# Side-chain preferences of a nanobody against the MOSPD2 MSP domain

A tyrosine, lying in a loop near a glutamate and a histidine, marks the site considered here on the MSP domain of human motile sperm domain-containing protein 2 (MOSPD2). Neighbouring strands add aliphatic and charged side chains. The binder is a 122-residue nanobody. All structures and effects on binding are computed rather than measured.

Target sequence: LLHISPAEELYFGSTESGEKKTLIVLTNVTKNIVAFKVRTTAPEKYRVKPSNSSCDPGASVDIVVSPHGGLTVSAQDRFLIMAAEMEQSSGTGPAELTQFWKEVPRNKVMEHRLRCHTV

Starting nanobody: EVQLVESGGGLVQPGRSLTLSCAASGFTISTYAMGWYRQAPGKQRELVAAILRRIPLYADSVKGRFTISRDNAKNSIYLQMNSLRPEDTALYYCALADSFYLLNRKDDVPYWGQGTQVTVSS

Structure prediction before any mutation:
Amino acid sequence: LLHISPAEELYFGSTESGEKKTLIVLTNVTKNIVAFKVRTTAPEKYRVKPSNSSCDPGASVDIVVSPHGGLTVSAQDRFLIMAAEMEQSSGTGPAELTQFWKEVPRNKVMEHRLRCHTV
Amino acid sequence: EVQLVESGGGLVQPGRSLTLSCAASGFTISTYAMGWYRQAPGKQRELVAAILRRIPLYADSVKGRFTISRDNAKNSIYLQMNSLRPEDTALYYCALADSFYLLNRKDDVPYWGQGTQVTVSS
């Protein structure tokens, strides 16, 4: 459904300002739009942008993940990427994605889990 | 075949600047993590800067002095090194991997350049 990089673990490094960040790249290898959302075991700790969106056929989406200031990445923190094809779609706005997730059969949802690398 | 070729090294006085370049061939860099490692004599290689997409990351020892950038049209990355210090003296290597995770693990980096020497001394 989606190719996901990195495959298993996220490395958070420092930007020039000292903020920790990492990047998840999703690539849609299907002929349909793929809806995706990102969940974490620590939702108040992390900023995930975007956390609920879609990816056009053959395209890639960059998801930037960073802990809020003063908070540290834990090896116990987990990220879950949920994805499903939108085989018939009249749009991908927030309301349409919300309705899609309410209606999508659970057996059509792909799940992918990422751990956090710490030194 | 993937090739990474560094250039721009040299001998400079403390406080001066240099720009390193790494030109890639045999593939398009736009989807890969790329970065600069350095190795001083008798020391281990250390990652000093990395970039994936629009996200640059830095080691604490170079933050505020070094800036990594990427030019996809030239299939190249650059390291602007300002306010150079004698401890920045090292052989600088260009590196490429699929992710920040792999790039940070020096033994797992699949592609290296040959290196360009930077010497900072009076």
């Amino acid at each position: 459904l989606l190719h996901i990089s990195p495959a298993e673990e996220l490395y958070f490094g420092s930007t020039e300002s000292g903020e920790k960040k990492t990047l998840i790249v999703l690539t849609n290898v299907t002929k349909n739009i793929v809806a995706f959302k990102v969940r974490t075991t620590a939702p108040e700790k992390y900023r995930v942008k975007p956390s609920n969106s879609s990816c056009d056929p053959g395209a890639s989406v960059d998801i930037v993940v960073s802990p809020h200031g003063g908070l540290t990445v834990s090896a116990q923190d987990r990220f879950l990427i949920m994805a499903a094809e939108m085989e018939q779609s009249s749009g991908t706005g927030p309301a349409e994605l919300t309705q899609f997730w309410k209606e999508v059969p659970r057996n059509k949802v792909m799940e992918h889990r990422l751990r956090c690398h710490t030194v | 075949e993937v090739q990474l070729v560094e250039s721009g090294g040299g001998l400079v006085q403390p406080g001066r600047s240099l720009t390193l370049s790494c030109a890639a061939s045999g593939f398009t860099i736009s989807t890969y993590a790329m970065g600069w490692y350095r190795q001083a004599p008798g020391k281990q290689r250390e990652l000093v800067a990395a970039i994936l997409r629009r996200i640059p990351l830095y080691a604490d020892s170079v933050k505020g002095r070094f800036t990594i950038s990427r030019d996809n049209a030239k299939n190249s990355i650059y390291l602007q090194m300002n306010s150079l210090r004698p401890e920045d003296t090292a052989l600088y290597y260009c590196a490429l991997a699929d992710s920040f995770y792999l790039l940070n693990r020096k033994d797992d980096v699949p592609y290296w350049g040959q290196g360009t020497q930077v010497t900072v001394s009076s």

Numbering runs sequentially along each chain, without an antibody scheme. At the start, the binder's CDR2 loop lies against target residues 13–16, Lys21, Leu23, Asp62 and Val64, while CDR3 meets the tyrosine, Tyr11, along with Ser5, Pro6, Glu9 and His117.

## 1. L57N+Y101V

The first variant, L57N+Y101V, is predicted to be a far looser binder than the starting design. Originally, binder Leu57 rests on target Gly13, Ser14 and Thr15, while Tyr101 hydrogen-bonds to Glu9 and touches Tyr11 and His117. The variant cannot be placed reliably, so its contacts are unknown. Losing either the nonpolar leucine or the tyrosine's reach and hydroxyl could be responsible. Neither mutation is kept.

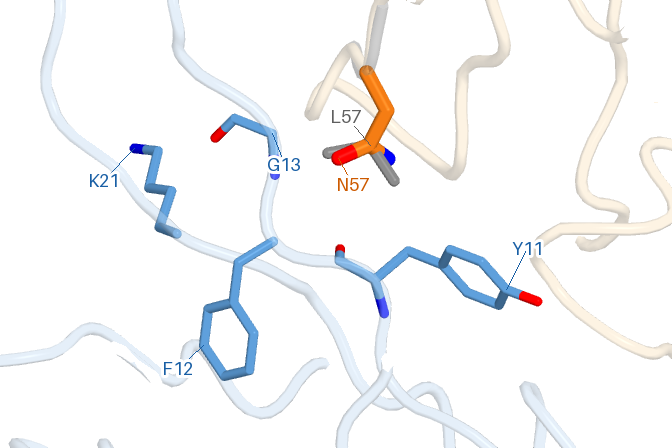
L57N near target Tyr11, Gly13 and Lys21, with the old binder laid onto the new pose (old side chain gray, new orange, target blue). In every panel, a dashed line is a polar contact in that particular model; the discussion ignores those that don't recur across predictions.

## 2. I55L

Once I55L is in the sequence, predicted affinity is far higher. Binder Ile55 contacts target Lys21, Leu23 and Val64, whereas Leu55 lies against Lys21 and Thr22. Framework Lys63 also reaches target Gly18, although Leu57 leaves Thr15 and Tyr101 leaves Tyr11. Moving the side-chain branch away from the backbone may let CDR2 settle more comfortably, but the contacts alone do not explain so large a gain. This becomes the best design so far.

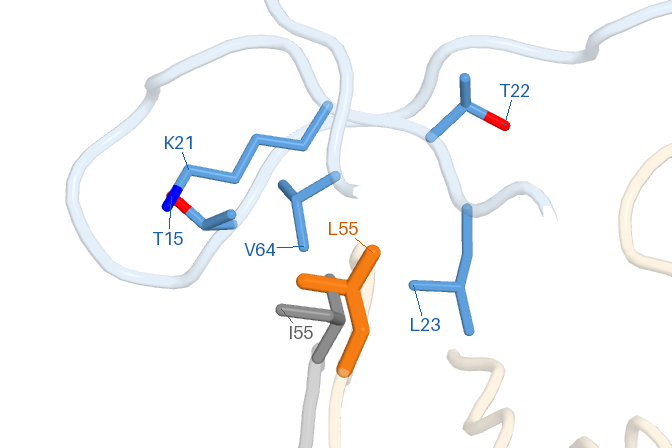
I55L among target Lys21, Thr22, Leu23 and Val64.

## 3. S99H

The binder is changed by S99H, and modelled binding is impaired. Ser99 in CDR3 sits against target Pro6; histidine instead reaches Leu23 and Val25. Its neighbours rearrange: Phe100 trades target Tyr11 for Glu9, and Tyr101 loses its packing against Glu9. The larger ring seems to disturb the loop more than its new contacts repay, and serine stays.

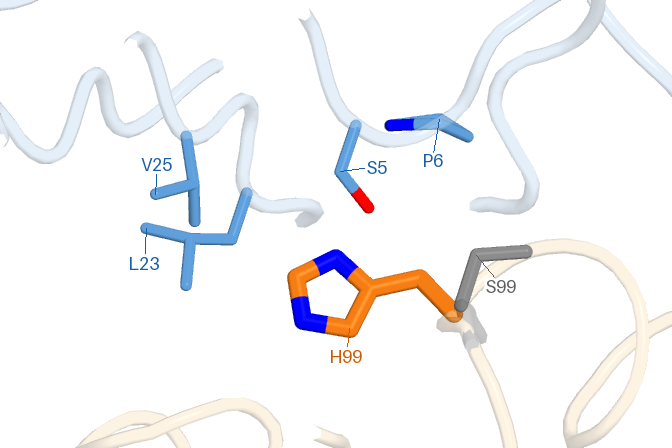
S99H with target Ser5, Pro6, Leu23 and Val25.

## 4. Y101L

According to the prediction, the Y101L variant binds worse than the best design so far. Tyr101 hydrogen-bonds to target Glu9 and leans on His117, but leucine finds no lasting partner. Target Tyr11 also loses its contact with Phe100 and its hydrogen bond with Asn104. Position 101 apparently needs length and a polar tip, so the mutation is dropped.

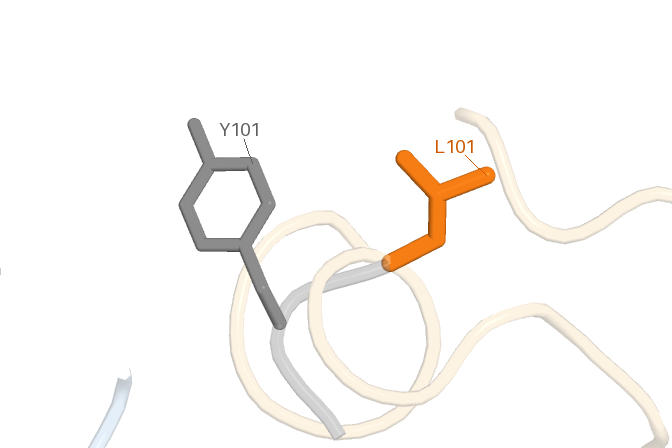
Y101L, with the old binder laid onto the new pose and no target residue close enough to draw.

## 5. N104Y

Under N104Y, predicted binding is essentially unaffected. Binder Asn104 touches and hydrogen-bonds to target Tyr11. Tyrosine gives up that bond but spreads across Tyr11, His117 and Val119. Broader packing plausibly offsets the lost polar contact, and without a clear gain Asn104 is retained.

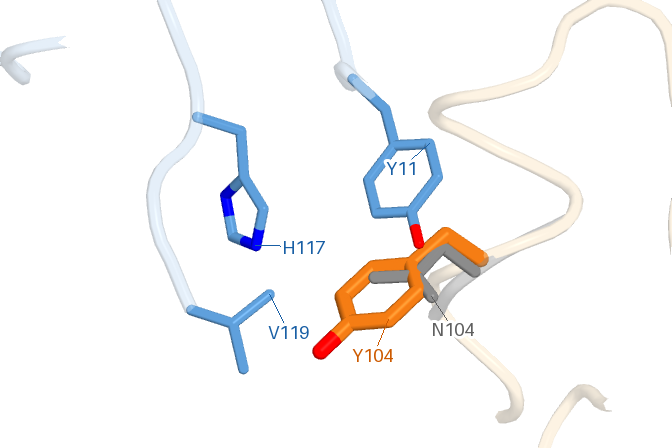
N104Y beside target Tyr11, His117 and Val119.

## 6. L52F+P56Y

The L52F+P56Y variant is computed to be a far worse binder than the best design so far. In CDR2, Leu52 meets target Leu23, and Pro56 only grazes Ser14 and Thr15. No trustworthy complex emerges with the two aromatic replacements. Crowding or the loss of proline's backbone constraint could explain this, but the effects cannot be separated. Both mutations are discarded.

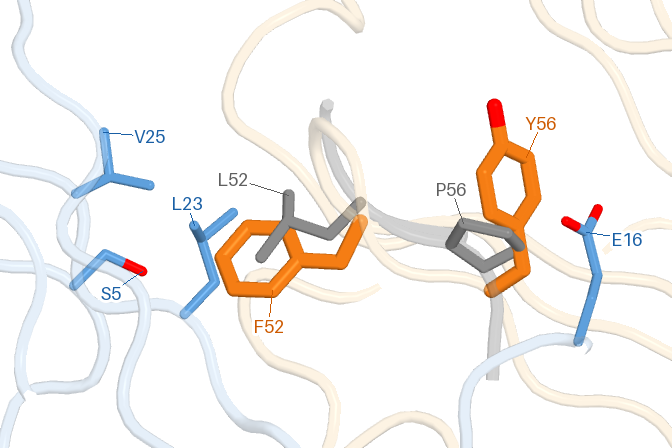
L52F+P56Y with target Ser5, Glu16, Leu23 and Val25.

## 7. N104F

With N104F under evaluation, the result is a looser predicted binder than the best design so far. Phenylalanine contacts target Tyr11 and Gly13 but cannot make the asparagine's hydrogen bond. Although binder Arg105 now bonds to Tyr11, Phe100 loses that residue and Tyr101 loses His117. Since tyrosine is tolerated here, the missing polar group is a likelier cause than ring size. Asn104 remains.

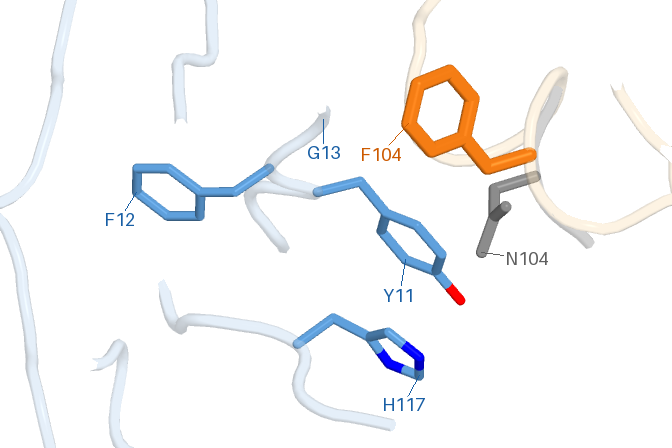
N104F near target Tyr11, Phe12, Gly13 and His117.

## 8. R53E+P56H

Once R53E+P56H is introduced, affinity is expected to be far lower. Binder Arg53 lies across target Leu23 and Val25 and forms a salt bridge with Asp62, while Pro56 makes only glancing contact. The variant has no dependable binding geometry. Repulsion between glutamate and Asp62 is a reasonable suspect, though the proline replacement may contribute. Neither is carried forward.

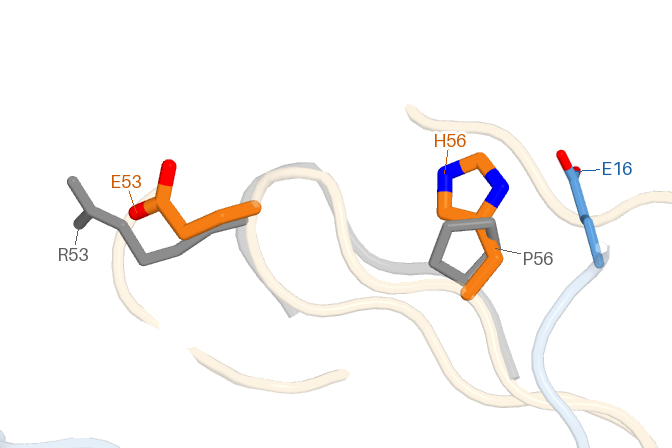
R53E+P56H with target Glu16, the old binder laid onto the new pose.

## 9. L57D+D98L

Changing the binder by L57D+D98L brings a severe impairment of predicted binding. Beforehand, Leu57 covers target Gly13 and Ser14, and Asp98 brushes Ser5; afterwards, the placement is too uncertain to read. Burying a charge at position 57 could be costly. Both variants with a polar residue there fare badly, but each carries a second mutation that may share the blame. The pair is rejected.

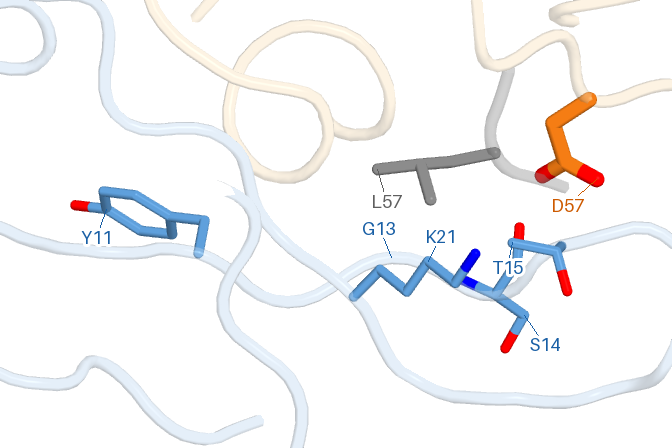
L57D with target Tyr11, Gly13, Ser14, Thr15 and Lys21.

## 10. R53H

The prediction has the R53H variant binding far worse than the best design so far, with no reliable arrangement on the target. Histidine is shorter than arginine and mostly neutral, so it probably cannot both span target Leu23 and Val25 and pair with Asp62. This single mutation isolates the importance of Arg53, which is kept.

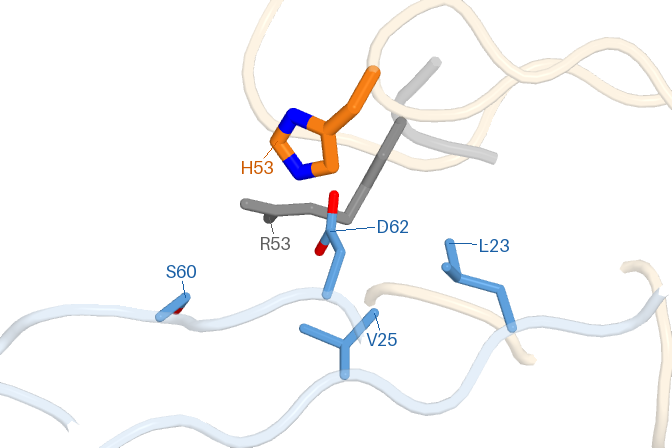
R53H with target Leu23, Val25, Ser60 and Asp62.

## 11. L55W

Under L55W, computed binding is far worse. Leu55 fits against target Lys21 and Thr22, whereas the tryptophan variant yields no convincing complex. The indole is presumably too bulky for a position that distinguishes even leucine from isoleucine. Leu55 stays.

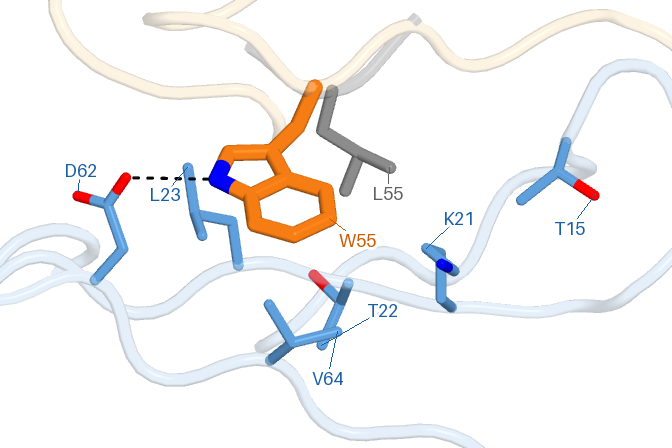
L55W among target Lys21, Thr22, Leu23 and Val64.

## 12. L102S+P110L

The L102S+P110L variant is predicted to be a slightly better binder than the best design so far. Neither CDR3 position holds a steady contact with the target, before or after, but Tyr101 regains its packing against target Tyr11. An indirect effect on loop shape is possible, although it cannot be assigned to either mutation. Both are carried forward.

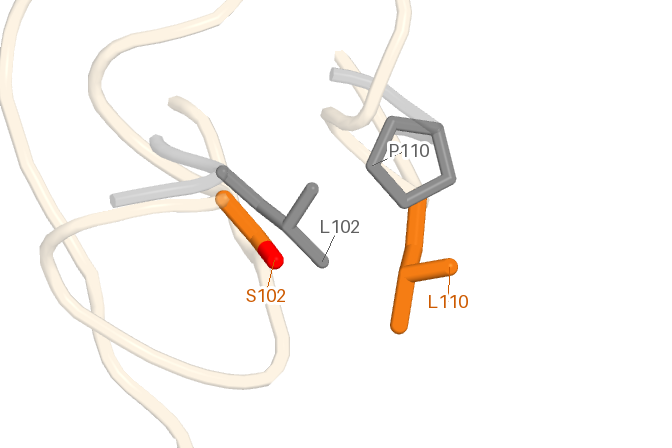
L102S+P110L, with no target residue close enough to draw.

## 13. Y101R+N104S

The variant evaluated is Y101R+N104S, and it is modelled as a tighter binder than the best design so far. Arg101 preserves the tyrosine's packing against target Glu9, Tyr11 and His117, forms a salt bridge with Glu9 where there was a hydrogen bond, and adds a hydrogen bond to His117. Ser104 simply touches Tyr11, as Asn104 does by this stage. The new polar contacts suggest an explanation, but neither mutation is tested alone. Both are adopted.

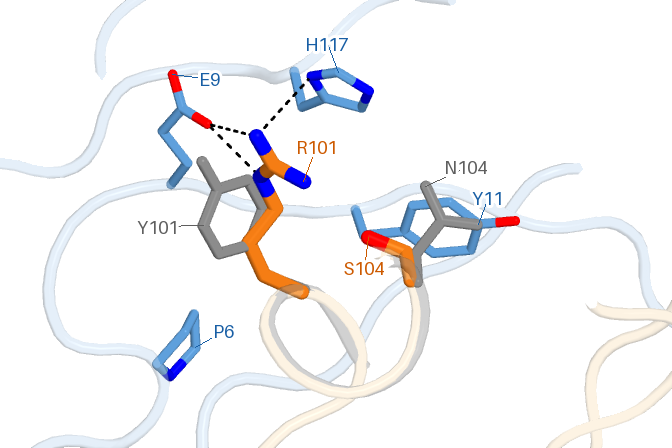
Y101R+N104S with target Pro6, Glu9, Tyr11 and His117.

## 14. R101Y+S104Y

With R101Y+S104Y in the sequence, predicted affinity is about unchanged. Restoring Tyr101 reduces the salt bridge with target Glu9 to a hydrogen bond and removes the bond to His117. Tyr104, however, keeps the serine's contact with Tyr11 while touching and hydrogen-bonding to His117. The two changes may compensate for each other, and Arg101 and Ser104 are retained.

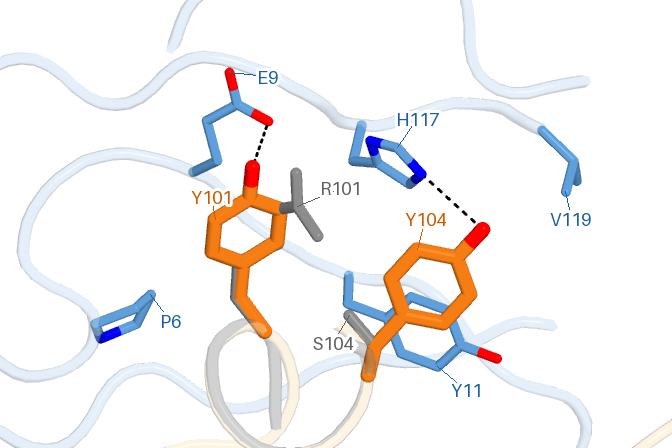
R101Y+S104Y with target Glu9, Tyr11, His117 and Val119.

## The best design and what the target favors

The best design overall carries I55L+Y101R+L102S+N104S+P110L. It is predicted to bind far better than the start, through a confidently modelled interface.

Final sequence: EVQLVESGGGLVQPGRSLTLSCAASGFTISTYAMGWYRQAPGKQRELVAAILRRLPLYADSVKGRFTISRDNAKNSIYLQMNSLRPEDTALYYCALADSFRSLSRKDDVLYWGQGTQVTVSS

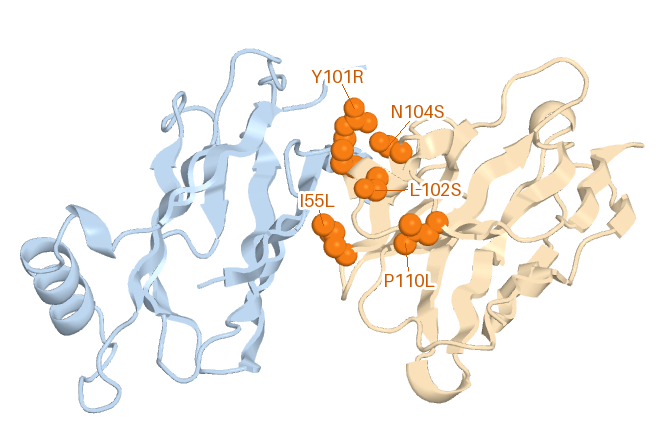
The final complex, with the target pale blue, the binder pale orange and side chains that differ from the start as orange spheres.

Along the target's strands, the predictions favor a closely fitted CDR2: arginine at 53 to cross Leu23 and Val25 and pair with Asp62, and leucine at 55 against Lys21 and Thr22. Binder Leu52 and Leu57 appear worth preserving, although that evidence comes from paired mutations. Binder Tyr58 adds a backbone hydrogen bond to target Ser14, and framework Asp60 a salt bridge to Lys20; neither is varied.

Around target Tyr11, they favor a small residue at 99, Phe100 held against the tyrosine, and a long hydrogen-bond donor at 101 facing Glu9 and His117. Arg101 with Ser104 and Tyr101 with Tyr104 serve about equally. The predictions argue against replacing Arg53, adding bulk at 55 or 99, and placing purely nonpolar side chains at 101 or 104.